# Substitutions in a minibinder against VCH-CASS1

A threonine offers its hydroxyl group from the middle of a largely nonpolar helix face, flanked by alanines, glycines and leucines. This surface belongs to the target, an integron cassette protein VCH-CASS1 chain domain-containing protein from Enterobacterales.

Target sequence: MTIKATDIEILHRYAEGVMERSNHHAKNVGAAALTLLGGVIWKALPGSIEIRTYNGSLANMVWWQSERTLKNYAISYNHNSCEIEMRDESVKGAVLFSISNETTPEKILSQLSEL

Starting minibinder, 65 residues: SRRERIRIRNKLLREFAKYILKELRKMKRAIDDDDDDGDDARSARRFIARALRYWSAIRLPLRNQ

Predicted structure:
């Protein structure tokens, strides 16, 4: 999938979907999700960002490839921990790090820089 | 080309940064209107304030960096 004007709309819809699913007053991680997606757009090989939809709604899964290392990663939301997970290669891969409102924006970008 | 890829990425980042700032401001207003003073609310307020500063400051490193 390539990055185009329509791709940015898809990213916005994914971010809205994550905010909707986790946005229960101040306890949601929407701001963290947006920050993470912004960082991914910055670090990803252009055209590598893919988002899965489920029955007409956006799923909470994103796949991307690092421009720096060419490695593949997946992002998913863990409903049990209420955290966003960055996983190695696929949504079934090892959790490399987790993001919550306790994670600073600077830490998010720092962890992305290691990928 | 590499130059065109960078141009497309920077355009996308500029547009997404505008969206992020808009949404963060909405979240800040909602939290400021809420009297919730629990740990989760405080964490969200801190993150939102920090994220607003971050995205405002980096709006266009994408031109220079």
């Amino acid at each position: 999938m390539t990055i185009k004007a329509t791709d940015i709309e898809i990213l916005h819809r994914y971010a809205e979907g994550v905010m909707e699913r986790s946005n229960h007053h101040a306890k949601n991680v929407g701001a963290a999700a947006l920050t993470l997606l912004g960082g991914v757009i910055w670090k990803a090989l252009p055209g590598s960002i893919e988002i899965r939809t489920y029955n007409g709604s956006l799923a909470n899964m994103v796949w991307w490839q690092s421009e720096r290392t060419l490695k593949n990663y997946a992002i998913s939301y863990n409903h049990n921990s209420c955290e966003i997970e960055m996983r190695d290669e696929s949504v079934k891969g090892a959790v490399l790090f987790s993001i919550s409102n306790e994670t600073t924006p600077e830490k998010i970008l720092s962890q992305l820089s290691e990928l | 080309s590499r130059r065109e890829r960078i141009r497309i990425r920077n355009k996308l980042l500029r547009e997404f940064a505008k969206y992020i700032l808009k949404e963060l401001r909405k979240m800040k207003r909602a939290i400021d209107d809420d009297d919730d003073d629990g740990d989760d609310a405080r964490s969200a307020r801190r993150f939102i304030a920090r994220a607003l500063r971050y995205w405002s400051a980096i709006r266009l490193p994408l031109r220079n960096q």

Every structure described here is a computed model, and every outcome is a prediction drawn from such models rather than a measurement.

The threonine is target Thr35. From the binder's second helix, Trp55 hydrogen-bonds to it and Phe47 lies beside it, while Tyr54 rests on target Pro105 and Leu109. The binder's first helix lays Leu12, Leu13, Phe16, Ile20 and Met27 along a strip running from target Ile8 and Trp42 to Met19. Each trial alters the parent sequence, meaning the best design so far, and is compared with it.

## Trial 1: Asp40His/Tyr54Val

Q: What do Asp40His and Tyr54Val do in the binder's second helix?

A: Predicted affinity falls. His40 gives up the aspartate's contact with target Lys27, and Val54 only grazes target Pro105 and Leu109. Binder Trp55 also loses its hydrogen bond. Valine may be too short to replace a ring here, though either substitution could be responsible.

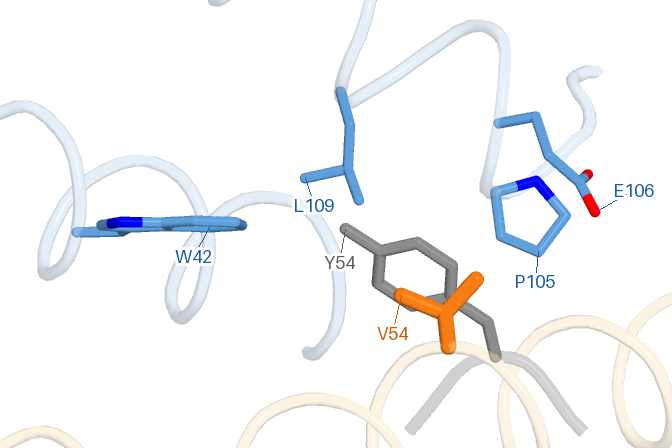
Tyr54Val near target Pro105, Glu106 and Leu109, with the old side chain gray, the new one orange and target residues blue. Throughout, dashed lines are the polar contacts of just the one model drawn; the description keeps to bonds found in a majority of the models.

## Trial 2: Ile31Leu/Tyr54Phe

Q: How does the binder fare with Ile31Leu/Tyr54Phe?

A: It scores far above the parent sequence and replaces it. Phe54 keeps a ring against target Pro105 and Leu109 and also reaches Glu106. Position 31, in the first helix, has no lasting target contact before or after. The visible change is at 54, but the credit cannot be divided.

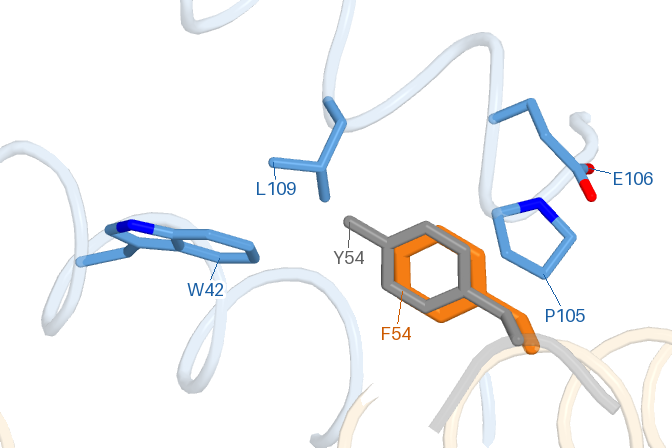
Tyr54Phe beside target Pro105, Glu106 and Leu109.

## Trial 3: Trp55Leu

Q: What follows from Trp55Leu in the second helix?

A: A large predicted loss. Tryptophan covers target Thr35 and Gly38 and hydrogen-bonds to the threonine, whereas the leucine variant cannot be placed reliably. Glycine leaves room for a broad ring, and leucine probably fills that space poorly, besides lacking a side-chain donor.

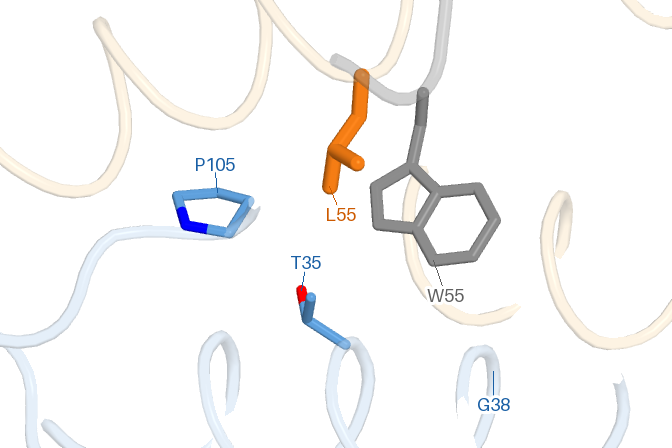
Trp55Leu laid onto the earlier design's pose, with target Thr35, Gly38 and Pro105.

## Trial 4: Ile8Glu/Asp35Gly

Q: Where does Ile8Glu/Asp35Gly take the design?

A: Predicted affinity rises, and both substitutions are carried forward. In the first helix, Ile8 touches target Ile3, while Glu8 finds no regular partner; binder Glu15 gains contact with target Ile8. Binder loop position 35 has no stable contact in either form. These contacts do not readily explain the gain.

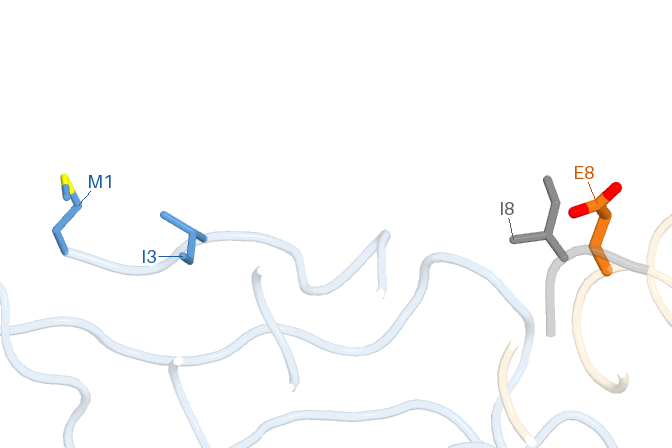
Ile8Glu near target Met1 and Ile3.

## Trial 5: Glu23Gln

Q: What happens when Glu23Gln turns a first-helix acid into an amide?

A: Predicted affinity holds about level, and the parent sequence stays. Both side chains lean on target Leu34, a contact that probably depends on their shared carbon stem more than on charge.

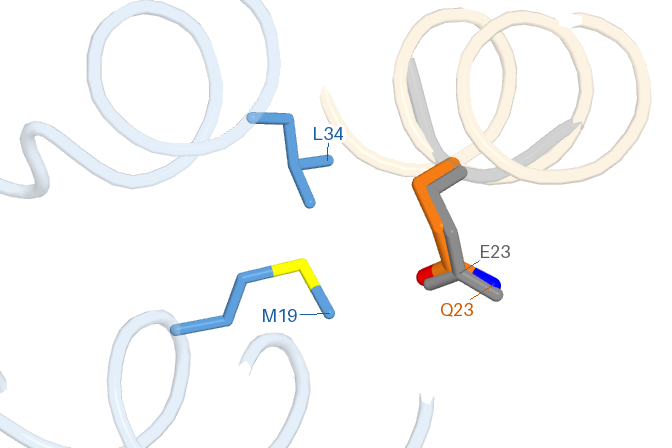
Glu23Gln with target Met19 and Leu34.

## Trial 6: Leu12Asp/Ala44Gln

Q: How does Leu12Asp/Ala44Gln, with a substitution in each helix, compare?

A: It scores far below the parent sequence. Leu12 sits among target Ile8, Leu11 and Ile41, while Ala44 only brushes target Asn28 and Asn101. The variant has no dependable placement. Burying a charge among nonpolar side chains is a likely cost, although the larger Gln44 may contribute.

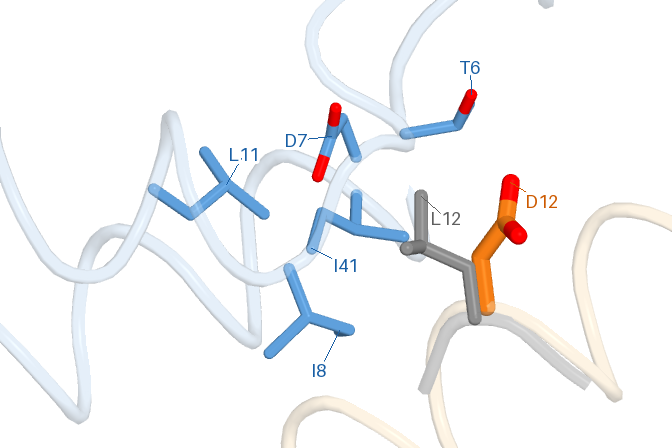
Leu12Asp near target Asp7, Ile8, Leu11 and Ile41.

## Trial 7: Arg9Val/Phe16Met

Q: What comes of Arg9Val/Phe16Met in the first helix?

A: A predicted loss. Arg9 forms a salt bridge with target Glu67 and a hydrogen bond to the backbone of target Trp42; valine's side chain can make neither. Met16 retains target Gly38 and Ile41 but misses Leu34 and Leu37, which the ring reaches. Either loss could matter.

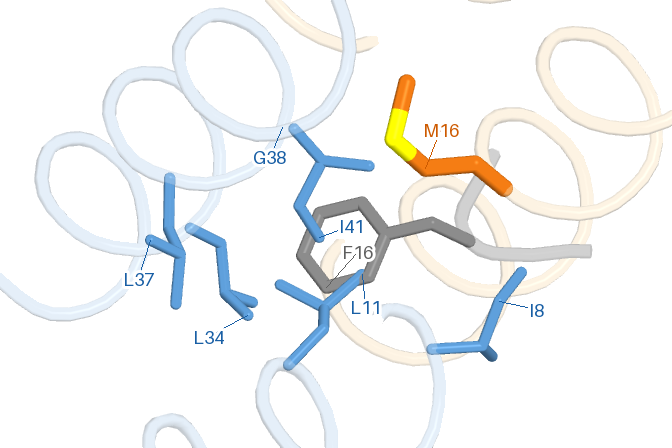
Phe16Met with target Leu34, Leu37, Gly38 and Ile41.

## Trial 8: Ile58Pro

Q: What does Ile58Pro do in the loop after the second helix?

A: The prediction is essentially unchanged, so the parent sequence remains. Ile58 rests against target Trp42, and proline lets that contact go, which suggests that it contributes little.

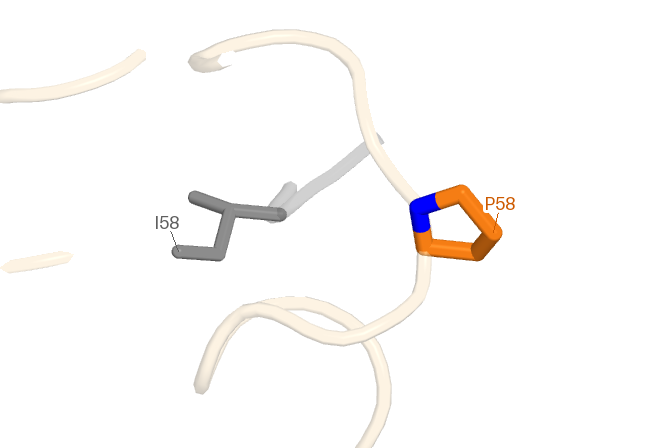
Ile58Pro, with the old binder laid onto the new pose and no target residue near enough to draw.

## Trial 9: Phe16Leu/Met27Ala

Q: How does the design respond to Phe16Leu/Met27Ala?

A: Predicted affinity falls sharply. Phe16 spans target Leu34, Leu37, Gly38 and Ile41, and Met27 covers target Met19, Gly30 and Ala31. With both shortened, the binder's position becomes uncertain. The first helix may need large side chains to reach these small target residues, but neither substitution is tested alone.

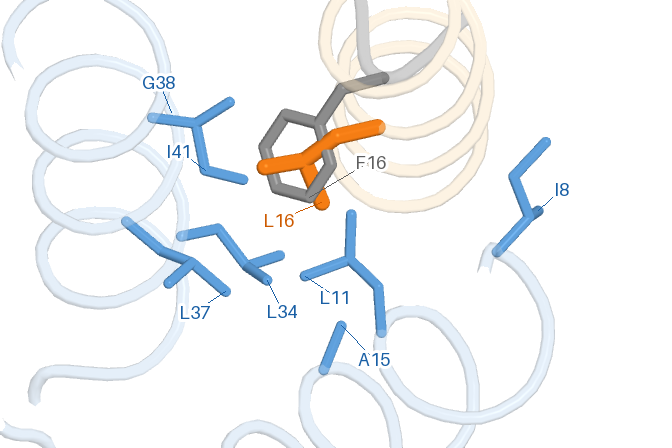
Phe16Leu among target Leu11, Leu34, Leu37, Gly38 and Ile41.

## Trial 10: Ala51Ser

Q: What happens when Ala51Ser adds a hydroxyl to the second helix?

A: The result is a large predicted loss. Ala51 lightly touches target Thr35 and Pro105. Serine hydrogen-bonds to that threonine, but binder Phe54 leaves target Pro105, binder Ile20 leaves target Thr35, and binder Arg46 loses its salt bridge to target Glu102. The new bond seemingly cannot repay the cost of fitting a polar group into this space.

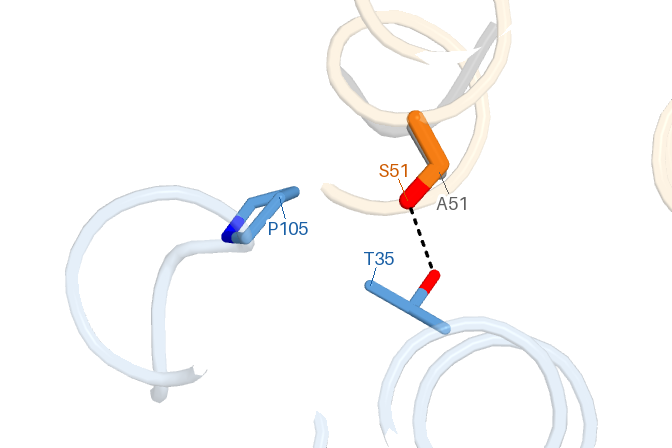
Ala51Ser beside target Thr35 and Pro105.

## Trial 11: Phe47Tyr

Q: What is the effect of Phe47Tyr, one helical turn away?

A: The variant scores far below the parent sequence. Phe47 occupies a pocket lined by target residues including Ala31, Ala32, Thr35, Pro105 and Ile108. Tyrosine gains a hydrogen bond to target Thr35 but no longer reaches Ile108. Its hydroxyl probably keeps the ring from seating as well.

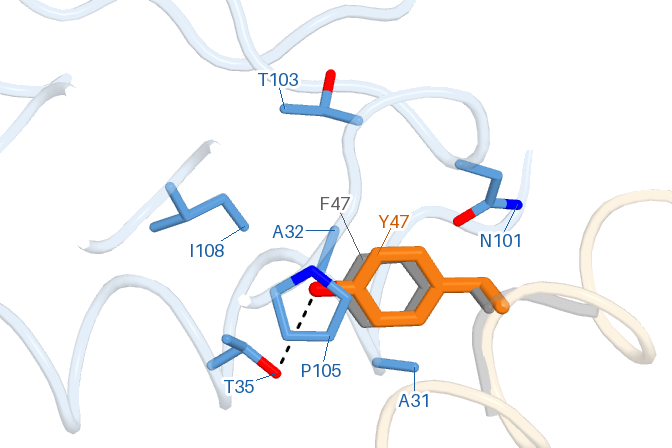
Phe47Tyr among target Ala31, Ala32, Thr35, Pro105 and Ile108.

## Trial 12: Leu21Phe/Arg59Tyr

Q: How does Leu21Phe/Arg59Tyr fare?

A: Predicted affinity falls. Neither position 21 in the first helix nor 59 in the closing loop holds a target contact, before or after. Binder Ile20 slips off target Thr35, but that also happens in neutral trials, so the contacts leave this result unexplained.

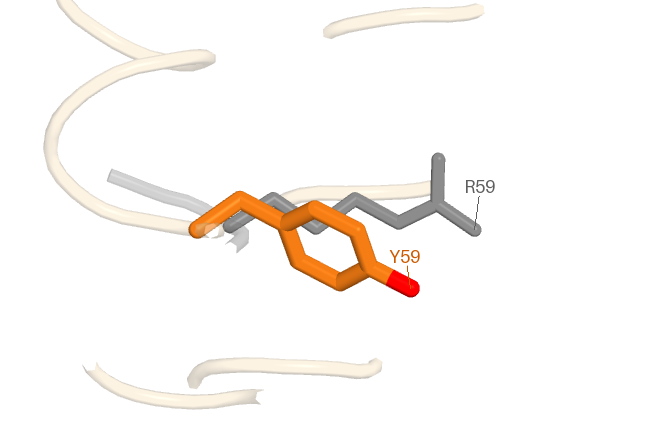
Arg59Tyr, with no target residue close enough to show.

## Trial 13: Phe54Tyr/Ile58Leu

Q: What does Phe54Tyr/Ile58Leu bring?

A: It scores about level with the parent sequence, which is retained. Tyr54 keeps target Leu109 but loses Pro105 and Glu106, and Leu58 releases target Trp42. Meanwhile, binder Ala30 and Leu31 meet target His25. Tyrosine's acceptable return cautions against crediting phenylalanine alone for trial 2.

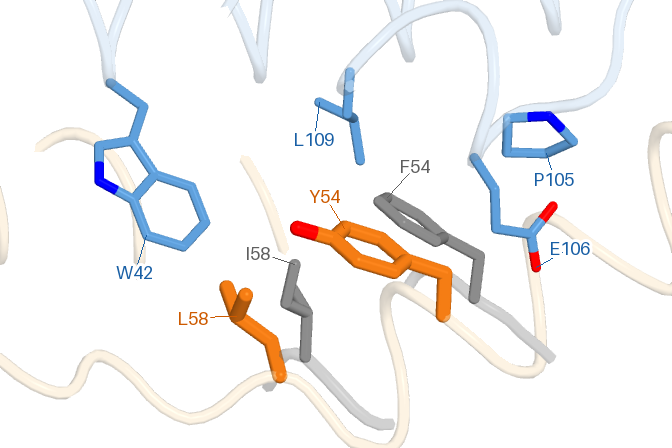
Phe54Tyr/Ile58Leu with target Trp42, Pro105, Glu106 and Leu109.

## Trial 14: Ala44Arg/Trp55Phe

Q: What follows from Ala44Arg/Trp55Phe in the second helix?

A: Predicted affinity falls steeply. No reliable complex emerges to show new contacts. Phenylalanine is aromatic but cannot supply tryptophan's hydrogen bond to target Thr35, and arginine adds bulk and charge where alanine skims target Asn28 and Asn101. Either could disrupt the fit.

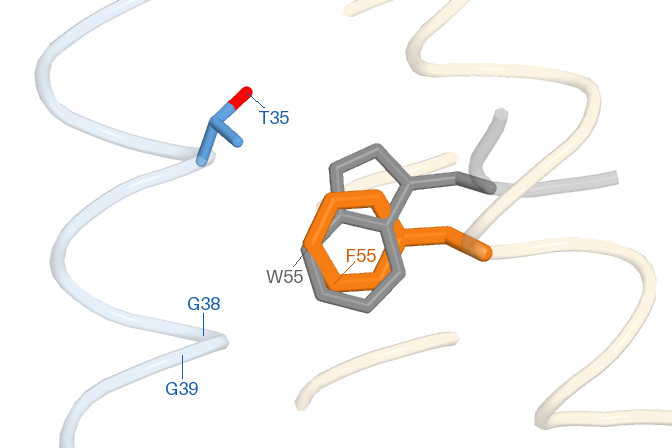
Trp55Phe near target Thr35, Gly38 and Gly39.

## Trial 15: Trp55Leu

Q: How does Trp55Leu behave now that the parent sequence carries Glu8 and Gly35?

A: It again brings a large predicted loss. Without the indole over target Thr35 and Gly38, the binder's placement is once more unresolved. This single substitution gives the same result in both backgrounds, pointing to the tryptophan itself.

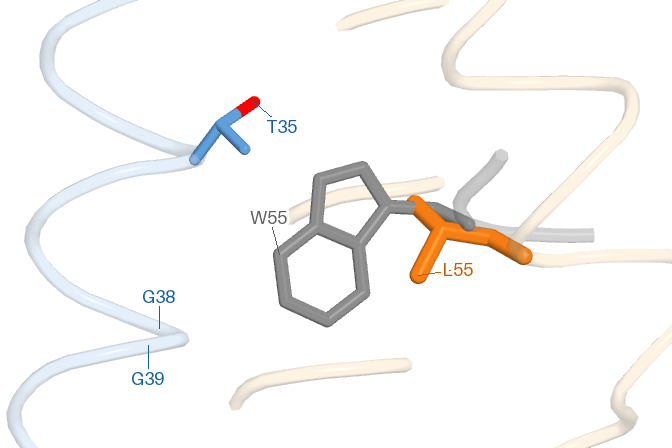
Trp55Leu with target Thr35, Gly38 and Gly39.

## Trial 16: Met27Val/Trp55Thr

Q: Where does Met27Val/Trp55Thr leave the design?

A: It scores far below the parent sequence. Short, branched side chains replace those covering target Met19, Gly30, Ala31, Thr35 and Gly38, and the modeled arrangement is unreliable. Losing tryptophan may be enough to explain this, so little can be concluded about Val27.

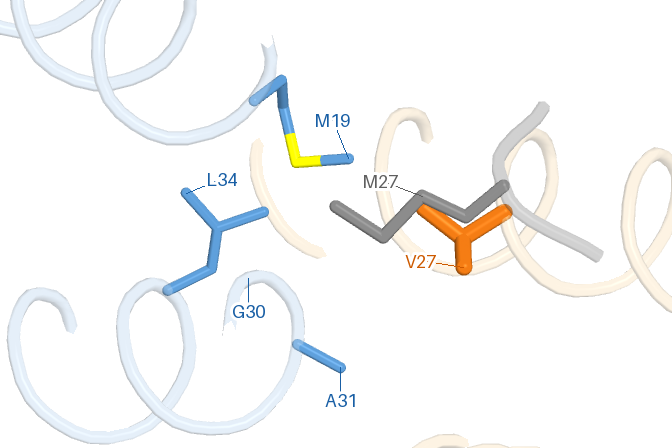
Met27Val near target Met19, Gly30, Ala31 and Leu34.

## Trial 17: Ile20Leu/Phe47Ile

Q: What comes of the nonpolar exchanges Ile20Leu/Phe47Ile?

A: A large predicted loss. Leu20 keeps target Leu34 but drops Thr35, and Ile47 abandons the phenylalanine's pocket, touching only target Glu102. The pocket appears to require shape as well as nonpolar character, although position 20 may share the blame.

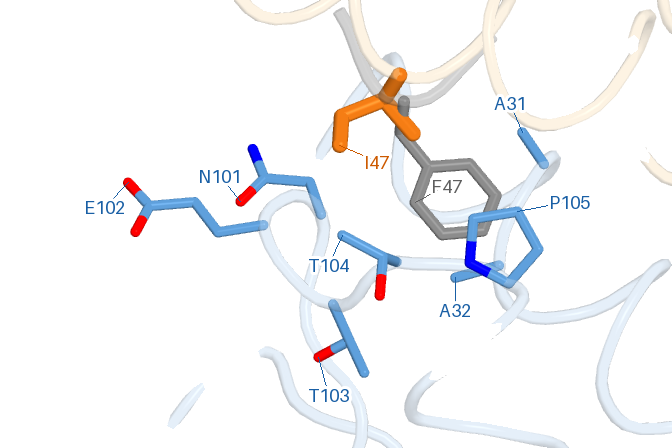
Phe47Ile with target Ala31, Ala32, Glu102 and Pro105.

## Trial 18: Ala17Ile

Q: What does Ala17Ile do in the first helix?

A: It yields a predicted gain and joins the parent sequence. Neither side chain consistently touches the target. Nearby, binder Phe16 gains target His12, binder Leu12 trades target Leu11 and Ile41 for Lys4, and the salt bridge to target Glu67 passes from binder Arg9 to Arg5. Isoleucine may adjust packing within the binder, an indirect effect the contacts cannot confirm.

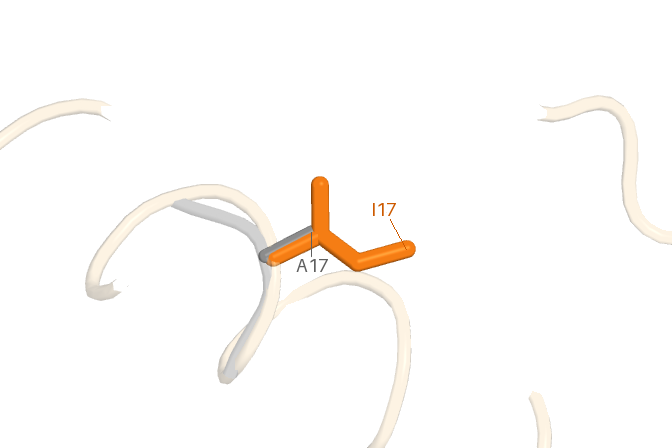
Ala17Ile, with no target residue within drawing range.

## Trial 19: Asp34Lys/Ala41Leu

Q: How does Asp34Lys/Ala41Leu compare?

A: Predicted affinity hardly moves, and neither substitution is kept. Lys34, in the first helix, loses the aspartate's hydrogen bond to target His25. Position 41, in the second, exchanges a faint contact with target Ala26 for one with Asn28. This edge of the interface appears tolerant.

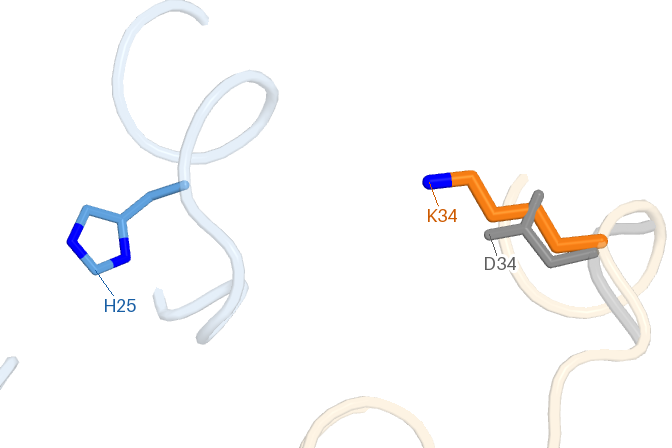
Asp34Lys beside target His25.

## The resulting design

The best design comes from trial 18. It carries Ile8Glu/Ala17Ile/Ile31Leu/Asp35Gly/Tyr54Phe, scores far above the start and has a confidently predicted interface.

Final sequence: SRRERIRERNKLLREFIKYILKELRKMKRALDDDGDDGDDARSARRFIARALRFWSAIRLPLRNQ

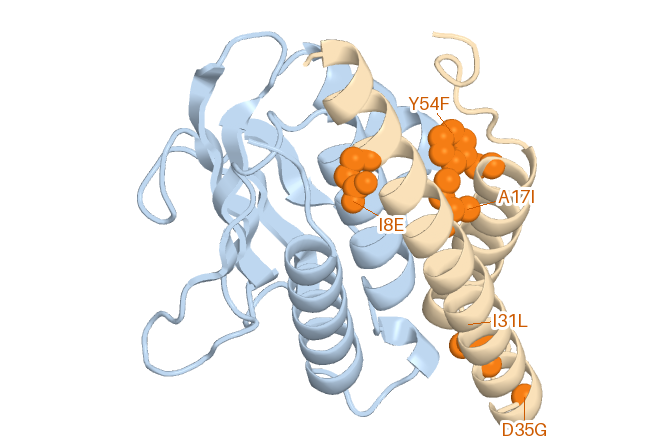
The final complex, with the target pale blue, the binder pale orange and side chains that differ from the start as orange spheres.

## What this target wants from a binder

The predictions favor a close fit around target Thr35. The clearest evidence supports binder Trp55, with its broad ring and hydrogen-bond donor, Phe47 in the pocket leading to target Ile108, and a small, nonpolar Ala51 between them. Binder position 54 appears to suit an aromatic ring against target Leu109.

Along the first helix, the predictions favor nonpolar Leu12, Phe16 and Met27, with arginine near target Trp42 and Glu67, although this evidence comes from paired substitutions. They also favor isoleucine over alanine at binder position 17, despite its lack of direct contact. Binder positions 23, 34, 41 and 58 tolerate the changes tried.

The models argue against adding hydroxyls at binder positions 47 and 51, shrinking the central aromatic side chains and, probably, placing a charge at position 12. Around the target's threonine, they favor preserving the existing packing over adding another hydrogen bond.